Interviewer: The target is a CoA-binding domain-containing protein from Brettanomyces: MSAIKQFFSDKTHYFVVGASTQPEKYGNKVLKWYIDHELPVTPVNPNAETKIYGLPVLESLAEALKRHFDKDHPKISVSFVTPPKVSLREIQMVADISALTEIQSLWFQPGSCDDDVINFCECFGFSKEKGNLIDGECILVEGEEGLMK

The starting binder is: MSRVREFRREVKRLVRKVKRNPSKENIDELEELLEELIKKVAEEGDIDDYMDNVVEAKRELKKVKQ

Here is the predicted structure of the unmutated complex.
Amino acid sequence: MSAIKQFFSDKTHYFVVGASTQPEKYGNKVLKWYIDHELPVTPVNPNAETKIYGLPVLESLAEALKRHFDKDHPKISVSFVTPPKVSLREIQMVADISALTEIQSLWFQPGSCDDDVINFCECFGFSKEKGNLIDGECILVEGEEGLMK
Amino acid sequence: MSRVREFRREVKRLVRKVKRNPSKENIDELEELLEELIKKVAEEGDIDDYMDNVVEAKRELKKVKQ
Repeated sequence: MSAIKQFFSDKTHYFVVGASTQPEKYGNKVLKWYIDHELPVTPVNPNAETKIYGLPVLESLAEALKRHFDKDHPKISVSFVTPPKVSLREIQMVADISALTEIQSLWFQPGSCDDDVINFCECFGFSKEKGNLIDGECILVEGEEGLMK
Repeated sequence: MSRVREFRREVKRLVRKVKRNPSKENIDELEELLEELIKKVAEEGDIDDYMDNVVEAKRELKKVKQ
């Protein structure tokens, strides 16, 4: 099973880190892709509006995951549309609250990842080899294939 | 001269070249430029300036490799 198909397992909730209100921005296009495919998604952006496409925006991935600790929750898969230093900071904040184990898969859209991000993620059991870390692939190109059963 | 415009122009040129002739040499050239572009996007943090070109190139590469 490909890493992209593993990203889209049943009963998964999705996050877009770097979501944007502006339709020309890649973070908006990725968020809209989830909405258009009727996937449950929450936008994350520290500098964003309070809502995007009517969805409440959370300030950080760590804040989003705090809301899931107290309940039986779906699996969690995360798309990053952020510069690598921002991606790393978001992941580090989740690590600081010991919540990286709540994440099923990390997908870094092109340009959202570098060696520092990959090395940090590998310390916590996320790797391309394990199929729970995706980089270099674009959801707008590969996402529908990942939804196919 | 804008570096964004130069990269966008070169990606479009190589995509057209691969569309006309999907040889190994042309595919490799596009893949190398795409890797260079993605690395530059990561270094500069300017995802939005290049993503249409990245998507266009990835779609063409997927098509010709099927």

Designer: All structures and binding changes here are computed predictions, unconfirmed by measurement.

Interviewer: The first candidate gives the binder lysine in place of Ile38, alanine in place of Gly45, asparagine in place of Asp48 and arginine in place of Lys62. On the target, Ile38 rests on Pro110, Gly45 grazes Pro83, Asp48 holds Lys25 and the Tyr26 backbone, and Lys62 holds Glu142, Glu145 and the Val141 backbone. Is affinity intact?

Designer: No, predicted affinity drops sharply, and no reliable complex emerges. Putting charge against a proline or losing Asp48's salt bridge could be responsible.

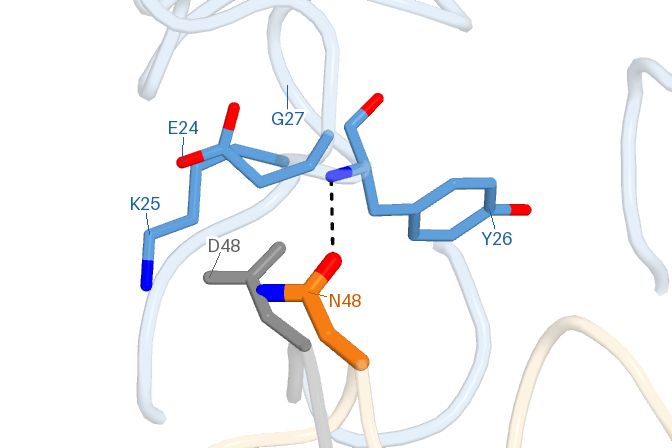
Asparagine in place of Asp48 near target Lys25 and Tyr26, with the old side chain gray, the new orange and target residues blue. Throughout, dashed lines are the polar contacts of just the one model drawn; some don't hold up in repeat predictions, and the text doesn't count them.

Interviewer: Consider methionine in place of Ile47 and phenylalanine in place of Val55. Ile47 packs against target Tyr26, Val81, Thr82 and Gly111; Val55 brushes Cys138, Leu140 and Val141. Worth it?

Designer: Probably not; binding is predicted to fall steeply. Phe55 meets target Cys138 and Leu140, but Met47 loses Tyr26. Flexible methionine may fit less snugly than branched isoleucine.

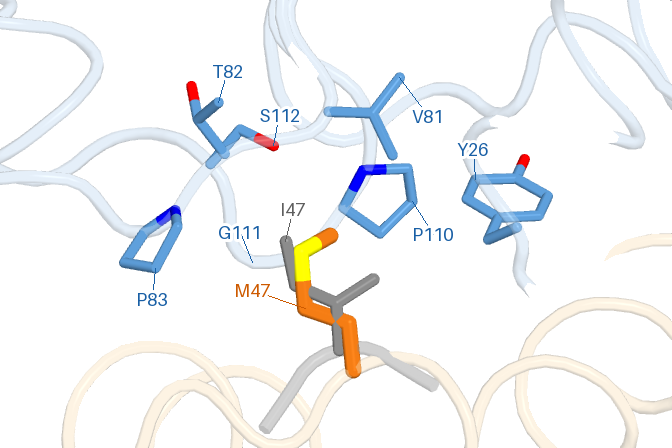
Methionine in place of Ile47, near target Tyr26, Val81, Thr82 and Gly111.

Interviewer: Next come phenylalanine in place of Arg59, which touches target Val141 and hydrogen-bonds to the Leu140 backbone, and leucine in place of Lys62, partner of Glu142 and Glu145. Could they boost binding?

Designer: No, they likely reduce it. Both retain only contact with target Val141, faintly for Leu62. Losing the salt bridges to those glutamates is a plausible cost.

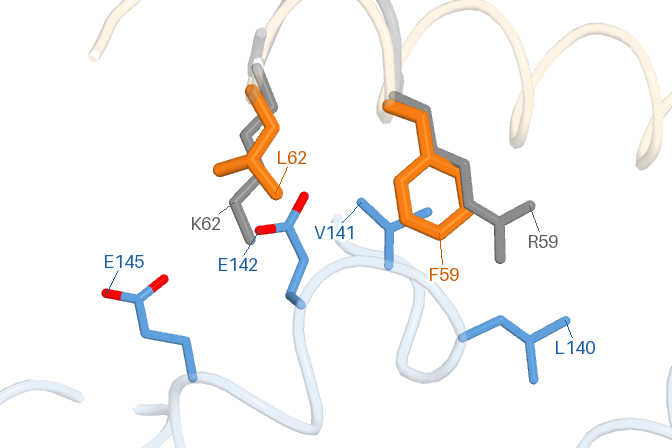
Phenylalanine in place of Arg59 and leucine in place of Lys62, near target Val141, Glu142 and Glu145.

Interviewer: Take isoleucine in place of Val41, against target Gly111, and glutamine in place of Lys58, which touches Val141 and hydrogen-bonds to the Gly136 backbone. Is binding gained or reduced?

Designer: Gained, by prediction, so this becomes the parent, the design to beat. Both positions keep their contacts, and binder Val55 settles onto target Cys138, though Asp48 loses its salt bridge. Isoleucine may fill space better, or neutral glutamine may be easier to bury.

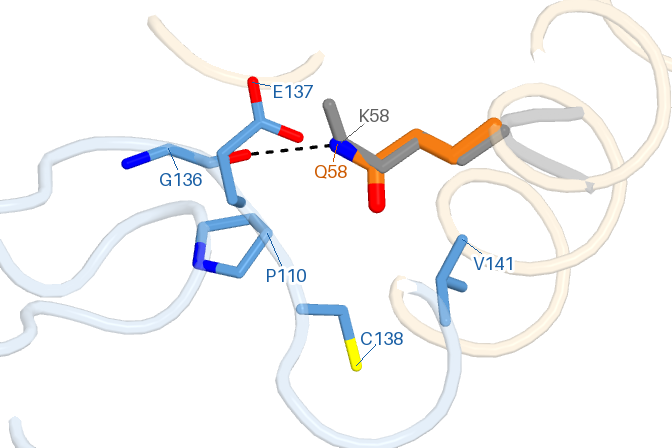
Glutamine in place of Lys58, near target Gly136 and Val141.

Interviewer: Now serine in place of Asp48, valine in place of Met51, lysine in place of Arg59 and glutamine in place of Lys62. Respectively, the old residues engage target Lys25 and Tyr26, Tyr26 and Pro110, Leu140 and Val141, and the two glutamates. True or false: this favors binding.

Designer: False; it is predicted to strongly disfavor binding, with no dependable placement. Valine may be too short to span Tyr26 and Pro110, and glutamine cannot form salt bridges.

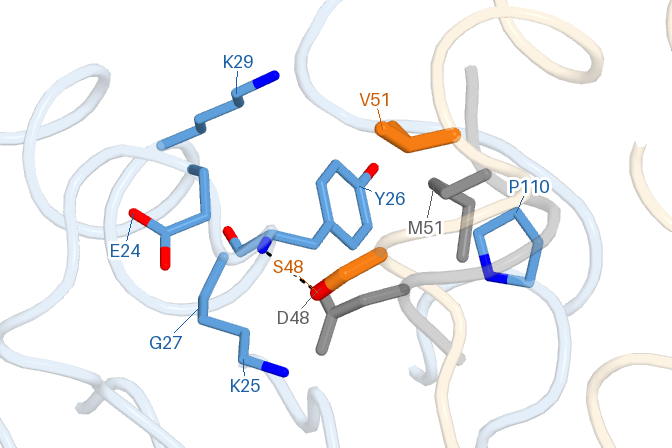
Serine in place of Asp48 and valine in place of Met51, near target Lys25, Tyr26 and Pro110.

Interviewer: With serine in place of Asp49, which has no lasting contact, and proline in place of Asp52, which bonds to target Tyr26 and Lys29, does the binder hold on differently?

Designer: Not really; the predicted hold is similar, and the parent stays. Ser49 stays clear, Pro52 only skims Tyr26, and binder Val55 leaves Cys138. Asp52's polar contacts seem dispensable.

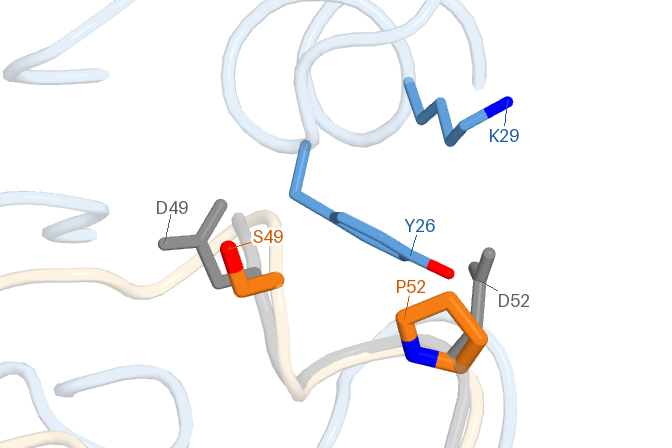
Serine in place of Asp49 and proline in place of Asp52, near target Tyr26 and Lys29.

Interviewer: Try tryptophan in place of Ile41, leucine in place of Ile47, and alanine in place of both Val55 and Lys62. In order, these touch target Gly111, Val81 and Thr82, Tyr26 and Cys138, and the glutamates. Does affinity survive?

Designer: No, predicted affinity plunges, without a credible complex. Tryptophan may crowd Gly111, while the alanines would give up packing and charge pairing.

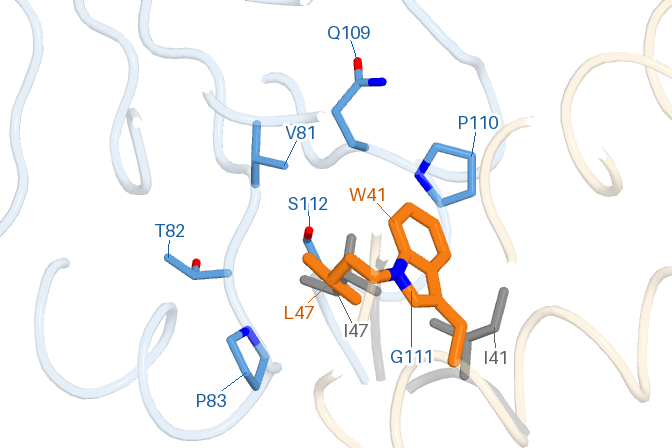
Tryptophan in place of Ile41 and leucine in place of Ile47, near target Val81, Thr82 and Gly111.

Interviewer: How about serine in place of Met1, off the interface, and alanine in place of Arg59, against target Leu140 and Val141? Worthwhile?

Designer: Not for binding; no change is expected. Ser1 stays clear and Ala59 just grazes Val141. Arg59's hydrogen bond appears expendable, which points toward Lys62 in the earlier paired loss.

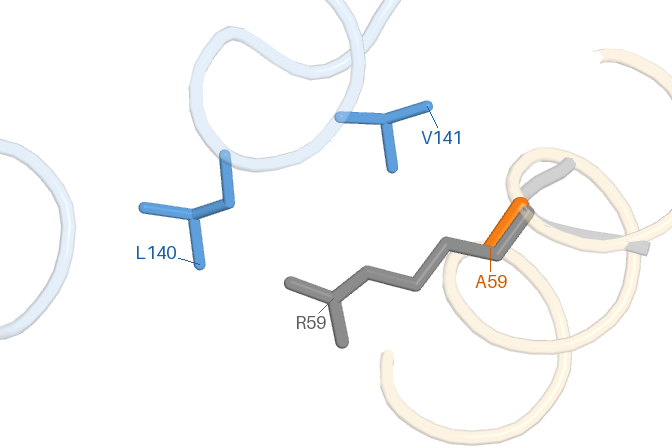
Alanine in place of Arg59, near target Leu140 and Val141.

Interviewer: Next are threonine in place of Ala42, valine in place of Asp48 and phenylalanine in place of Gln58. Ala42 meets target Gly111, Asp48 meets Lys25 and Tyr26, and Gln58 meets Gly136 and Val141. Could these strengthen binding?

Designer: No, they likely weaken it greatly; the binder finds no convincing position. Valine and phenylalanine side chains cannot hydrogen-bond to the target's backbone, which may explain it.

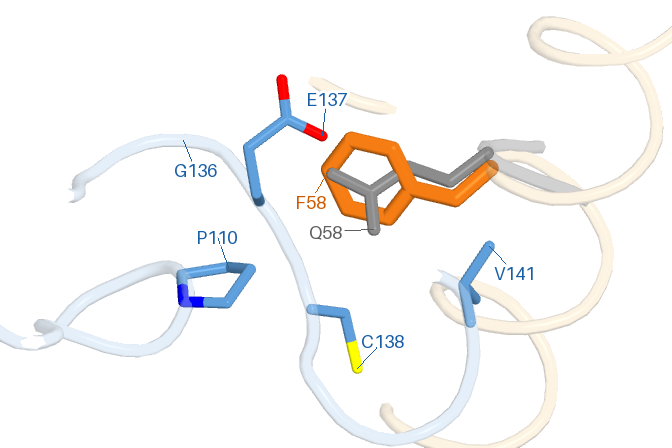
Phenylalanine in place of Gln58, near target Gly136 and Val141.

Interviewer: Take leucine in place of Arg3 and phenylalanine in place of Asn53, both without steady contacts. Add glutamate in place of Val55, against target Tyr26 and Cys138, and leucine in place of Arg59, against Leu140 and Val141. Gained or reduced?

Designer: Gained, in the prediction, making this the parent. Glu55 hydrogen-bonds to target Tyr26, as binder Asp52 stops doing so, and packs against Tyr26 and Leu140. Leu59 keeps Val141, while binder Met51 gains Cys138 and Lys62 gains Val141. Glutamate's reach and polar tip may suit the tyrosine, though no edit is isolated.

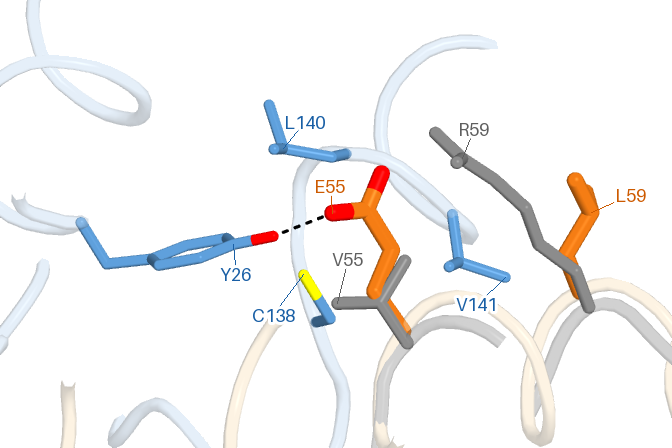
Glutamate in place of Val55 and leucine in place of Arg59, near target Tyr26, Leu140 and Val141.

Interviewer: Now alanine in place of Glu6 and threonine in place of Glu44, neither in steady contact, with proline in place of Asp52, now only brushing target Tyr26. True or false: binding benefits.

Designer: True, as modelled, and all three carry forward. Pro52 packs against Tyr26, although binder Glu55 stops packing there and Ile47 leaves Gly111. Proline may fit better now that Glu55 supplies the hydrogen bond, or shedding three negative charges may help.

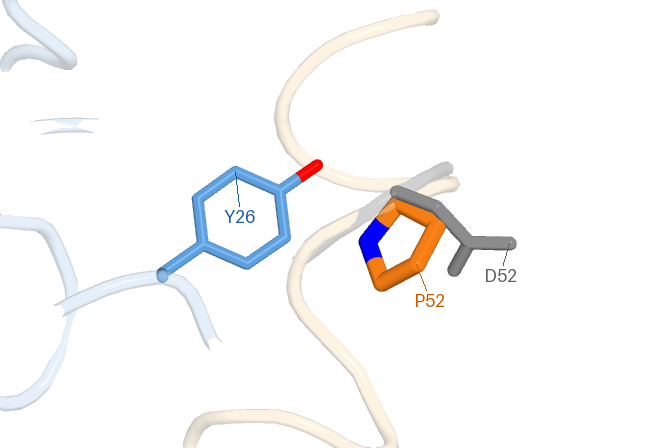
Proline in place of Asp52, beside target Tyr26.

Interviewer: Suppose we use leucine in place of Ile41, tyrosine in place of Ala42, lysine in place of Gly45 and glutamate in place of Asp48. In order, these meet target Gly111, Pro84 and Gly111, Pro83 faintly, and Lys25 and Tyr26. Does the hold change?

Designer: Yes, it is predicted to loosen greatly, leaving no trustworthy complex. Tyrosine and lysine may be too bulky beside the target's prolines.

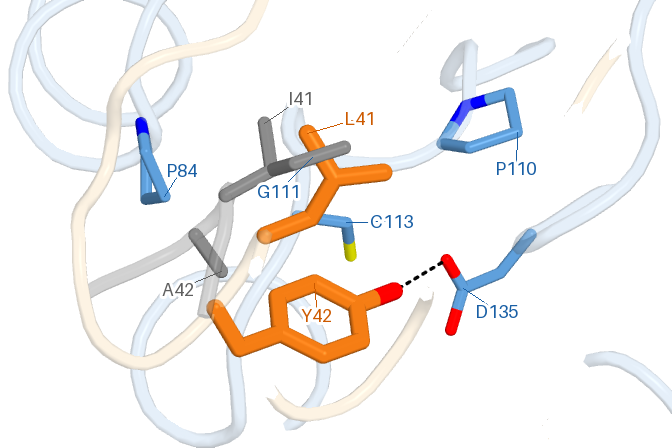
Leucine in place of Ile41 and tyrosine in place of Ala42, near target Pro84 and Gly111.

Interviewer: Consider asparagine in place of Ala42, methionine in place of Ile47, glutamate in place of Asp48 and glutamine in place of Glu55. These touch target Pro84 and Gly111, Val81 and Thr82, Lys25 and Tyr26, and Tyr26 and Leu140, respectively. Is affinity preserved?

Designer: No, computed affinity falls sharply. Asn42 bonds to the target's Gly111 and Cys113 backbone, Met47 trades Thr82 for Gly111, and Glu48 and Gln55 keep their hydrogen bonds. But binder Ile38 and Val54 leave Pro110, and Pro52 leaves Tyr26. The new bonds apparently cannot repay that lost packing.

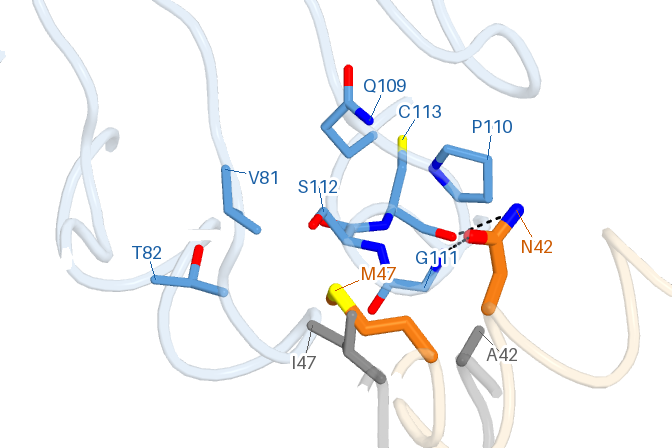
Asparagine in place of Ala42 and methionine in place of Ile47, near target Val81, Gly111 and Cys113.

Interviewer: Are serine in place of Asp49 and arginine in place of Lys65 worth it? Neither old residue steadily touches the target.

Designer: Not for binding; no change is expected. Both replacements stay clear, and binder Lys62's new bond to the target's Val141 backbone brings no evident benefit.

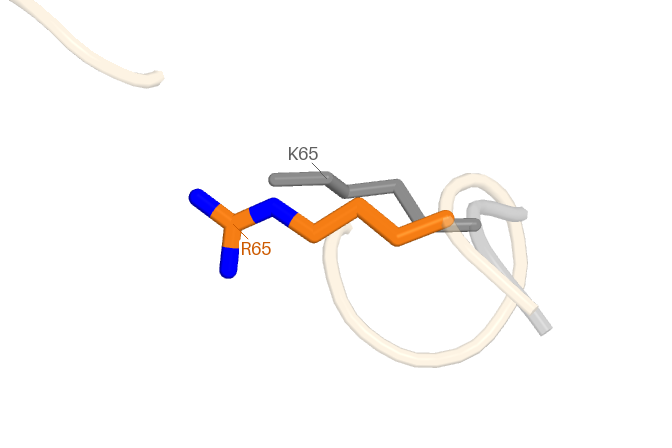
Arginine in place of Lys65, with no target residue close enough to draw.

Interviewer: Could isoleucine in place of Ala42, against target Pro84 and Gly111, and serine in place of Glu55, against Tyr26 and Leu140, boost binding?

Designer: No, they likely reduce it greatly. Ile42 loses Pro84 and Ser55 loses the hydrogen bond, though binder Ile47 gains Tyr26. Isoleucine may be too large and serine too short.

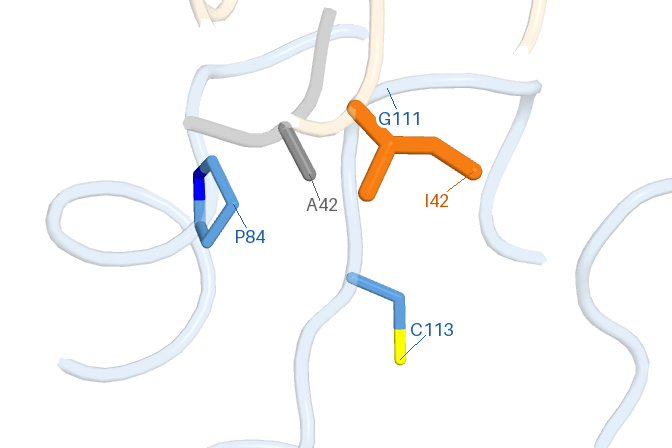
Isoleucine in place of Ala42, near target Pro84 and Gly111.

Interviewer: Take valine in place of Ile27, alanine in place of Leu34 and serine in place of Asp49, all lacking steady target contact. Gained or reduced?

Designer: Neither; predicted binding is about level, probably because the replacements also miss the target.

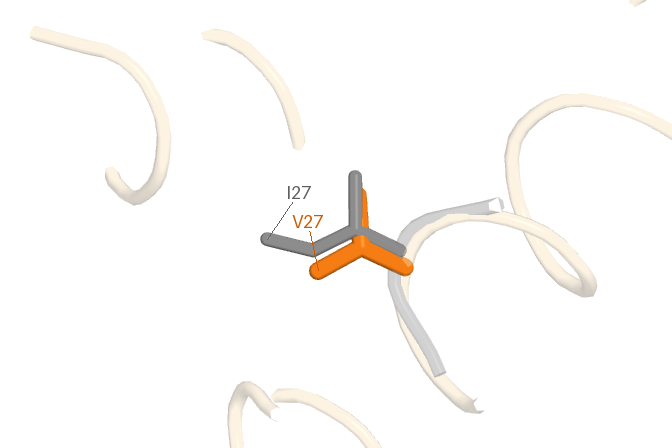
Valine in place of Ile27, with no target residue close enough to draw.

Interviewer: Now methionine in place of Ala42, leucine in place of Gly45, and isoleucine in place of both Met51 and Leu59. Ala42 meets target Pro84 and Gly111, Met51 spans Tyr26, Pro110 and Cys138, and Gly45 and Leu59 skim Pro83 and Val141. True or false: this favors binding.

Designer: False; predicted binding is much poorer, with no reliable arrangement. Crowding at binder positions 42 and 45 is again plausible, as is losing methionine's reach at 51.

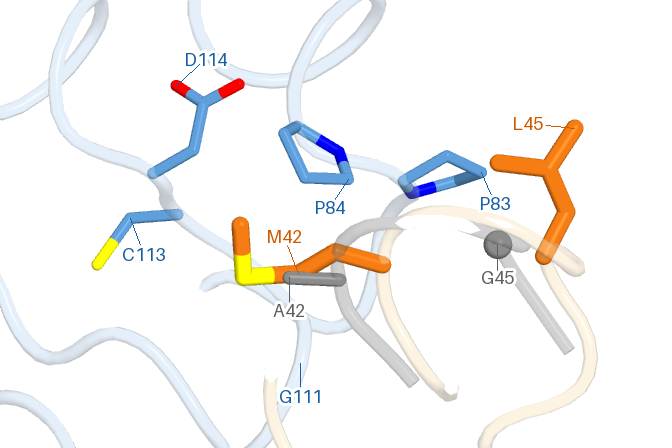
Methionine in place of Ala42 and leucine in place of Gly45, near target Pro83, Pro84 and Gly111.

Interviewer: Which design is best overall?

Designer: The parent that gained Ala6, Thr44 and Pro52, keeping the earlier Leu3, Ile41, Phe53, Glu55, Gln58 and Leu59. It is predicted to bind far better than the start, with a confidently modelled interface: MSLVRAFRREVKRLVRKVKRNPSKENIDELEELLEELIKKIAETGDIDDYMPFVEEAQLELKKVKQ

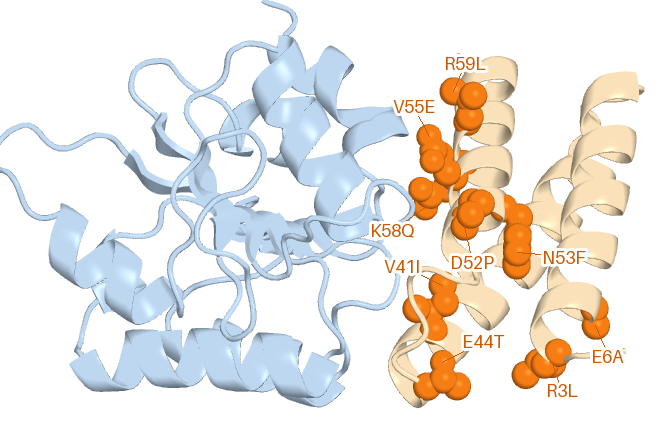
The final complex, target pale blue and binder pale orange, with side chains that differ from the start as orange spheres.

Interviewer: What does this target want from a binder?

Designer: The predictions favor nonpolar packing: binder Ile38, Met51 and Val54 on target Pro110, Ile41 on Gly111, Ile47 on Val81 and Thr82, and Met51 and Pro52 on Tyr26. They favor polar anchors around it: binder Asp48 and Glu55 bonding to target Tyr26, Gln58 to the Gly136 and Cys138 backbone, and positive Lys62 to Glu142 and Glu145. Binder positions 49 and 59 look tolerant.

They disfavor enlarging binder Ala42 or Gly45, or replacing Ile47, Asp48, Met51 or Lys62. Those edits always came with others, so each individual preference remains an inference.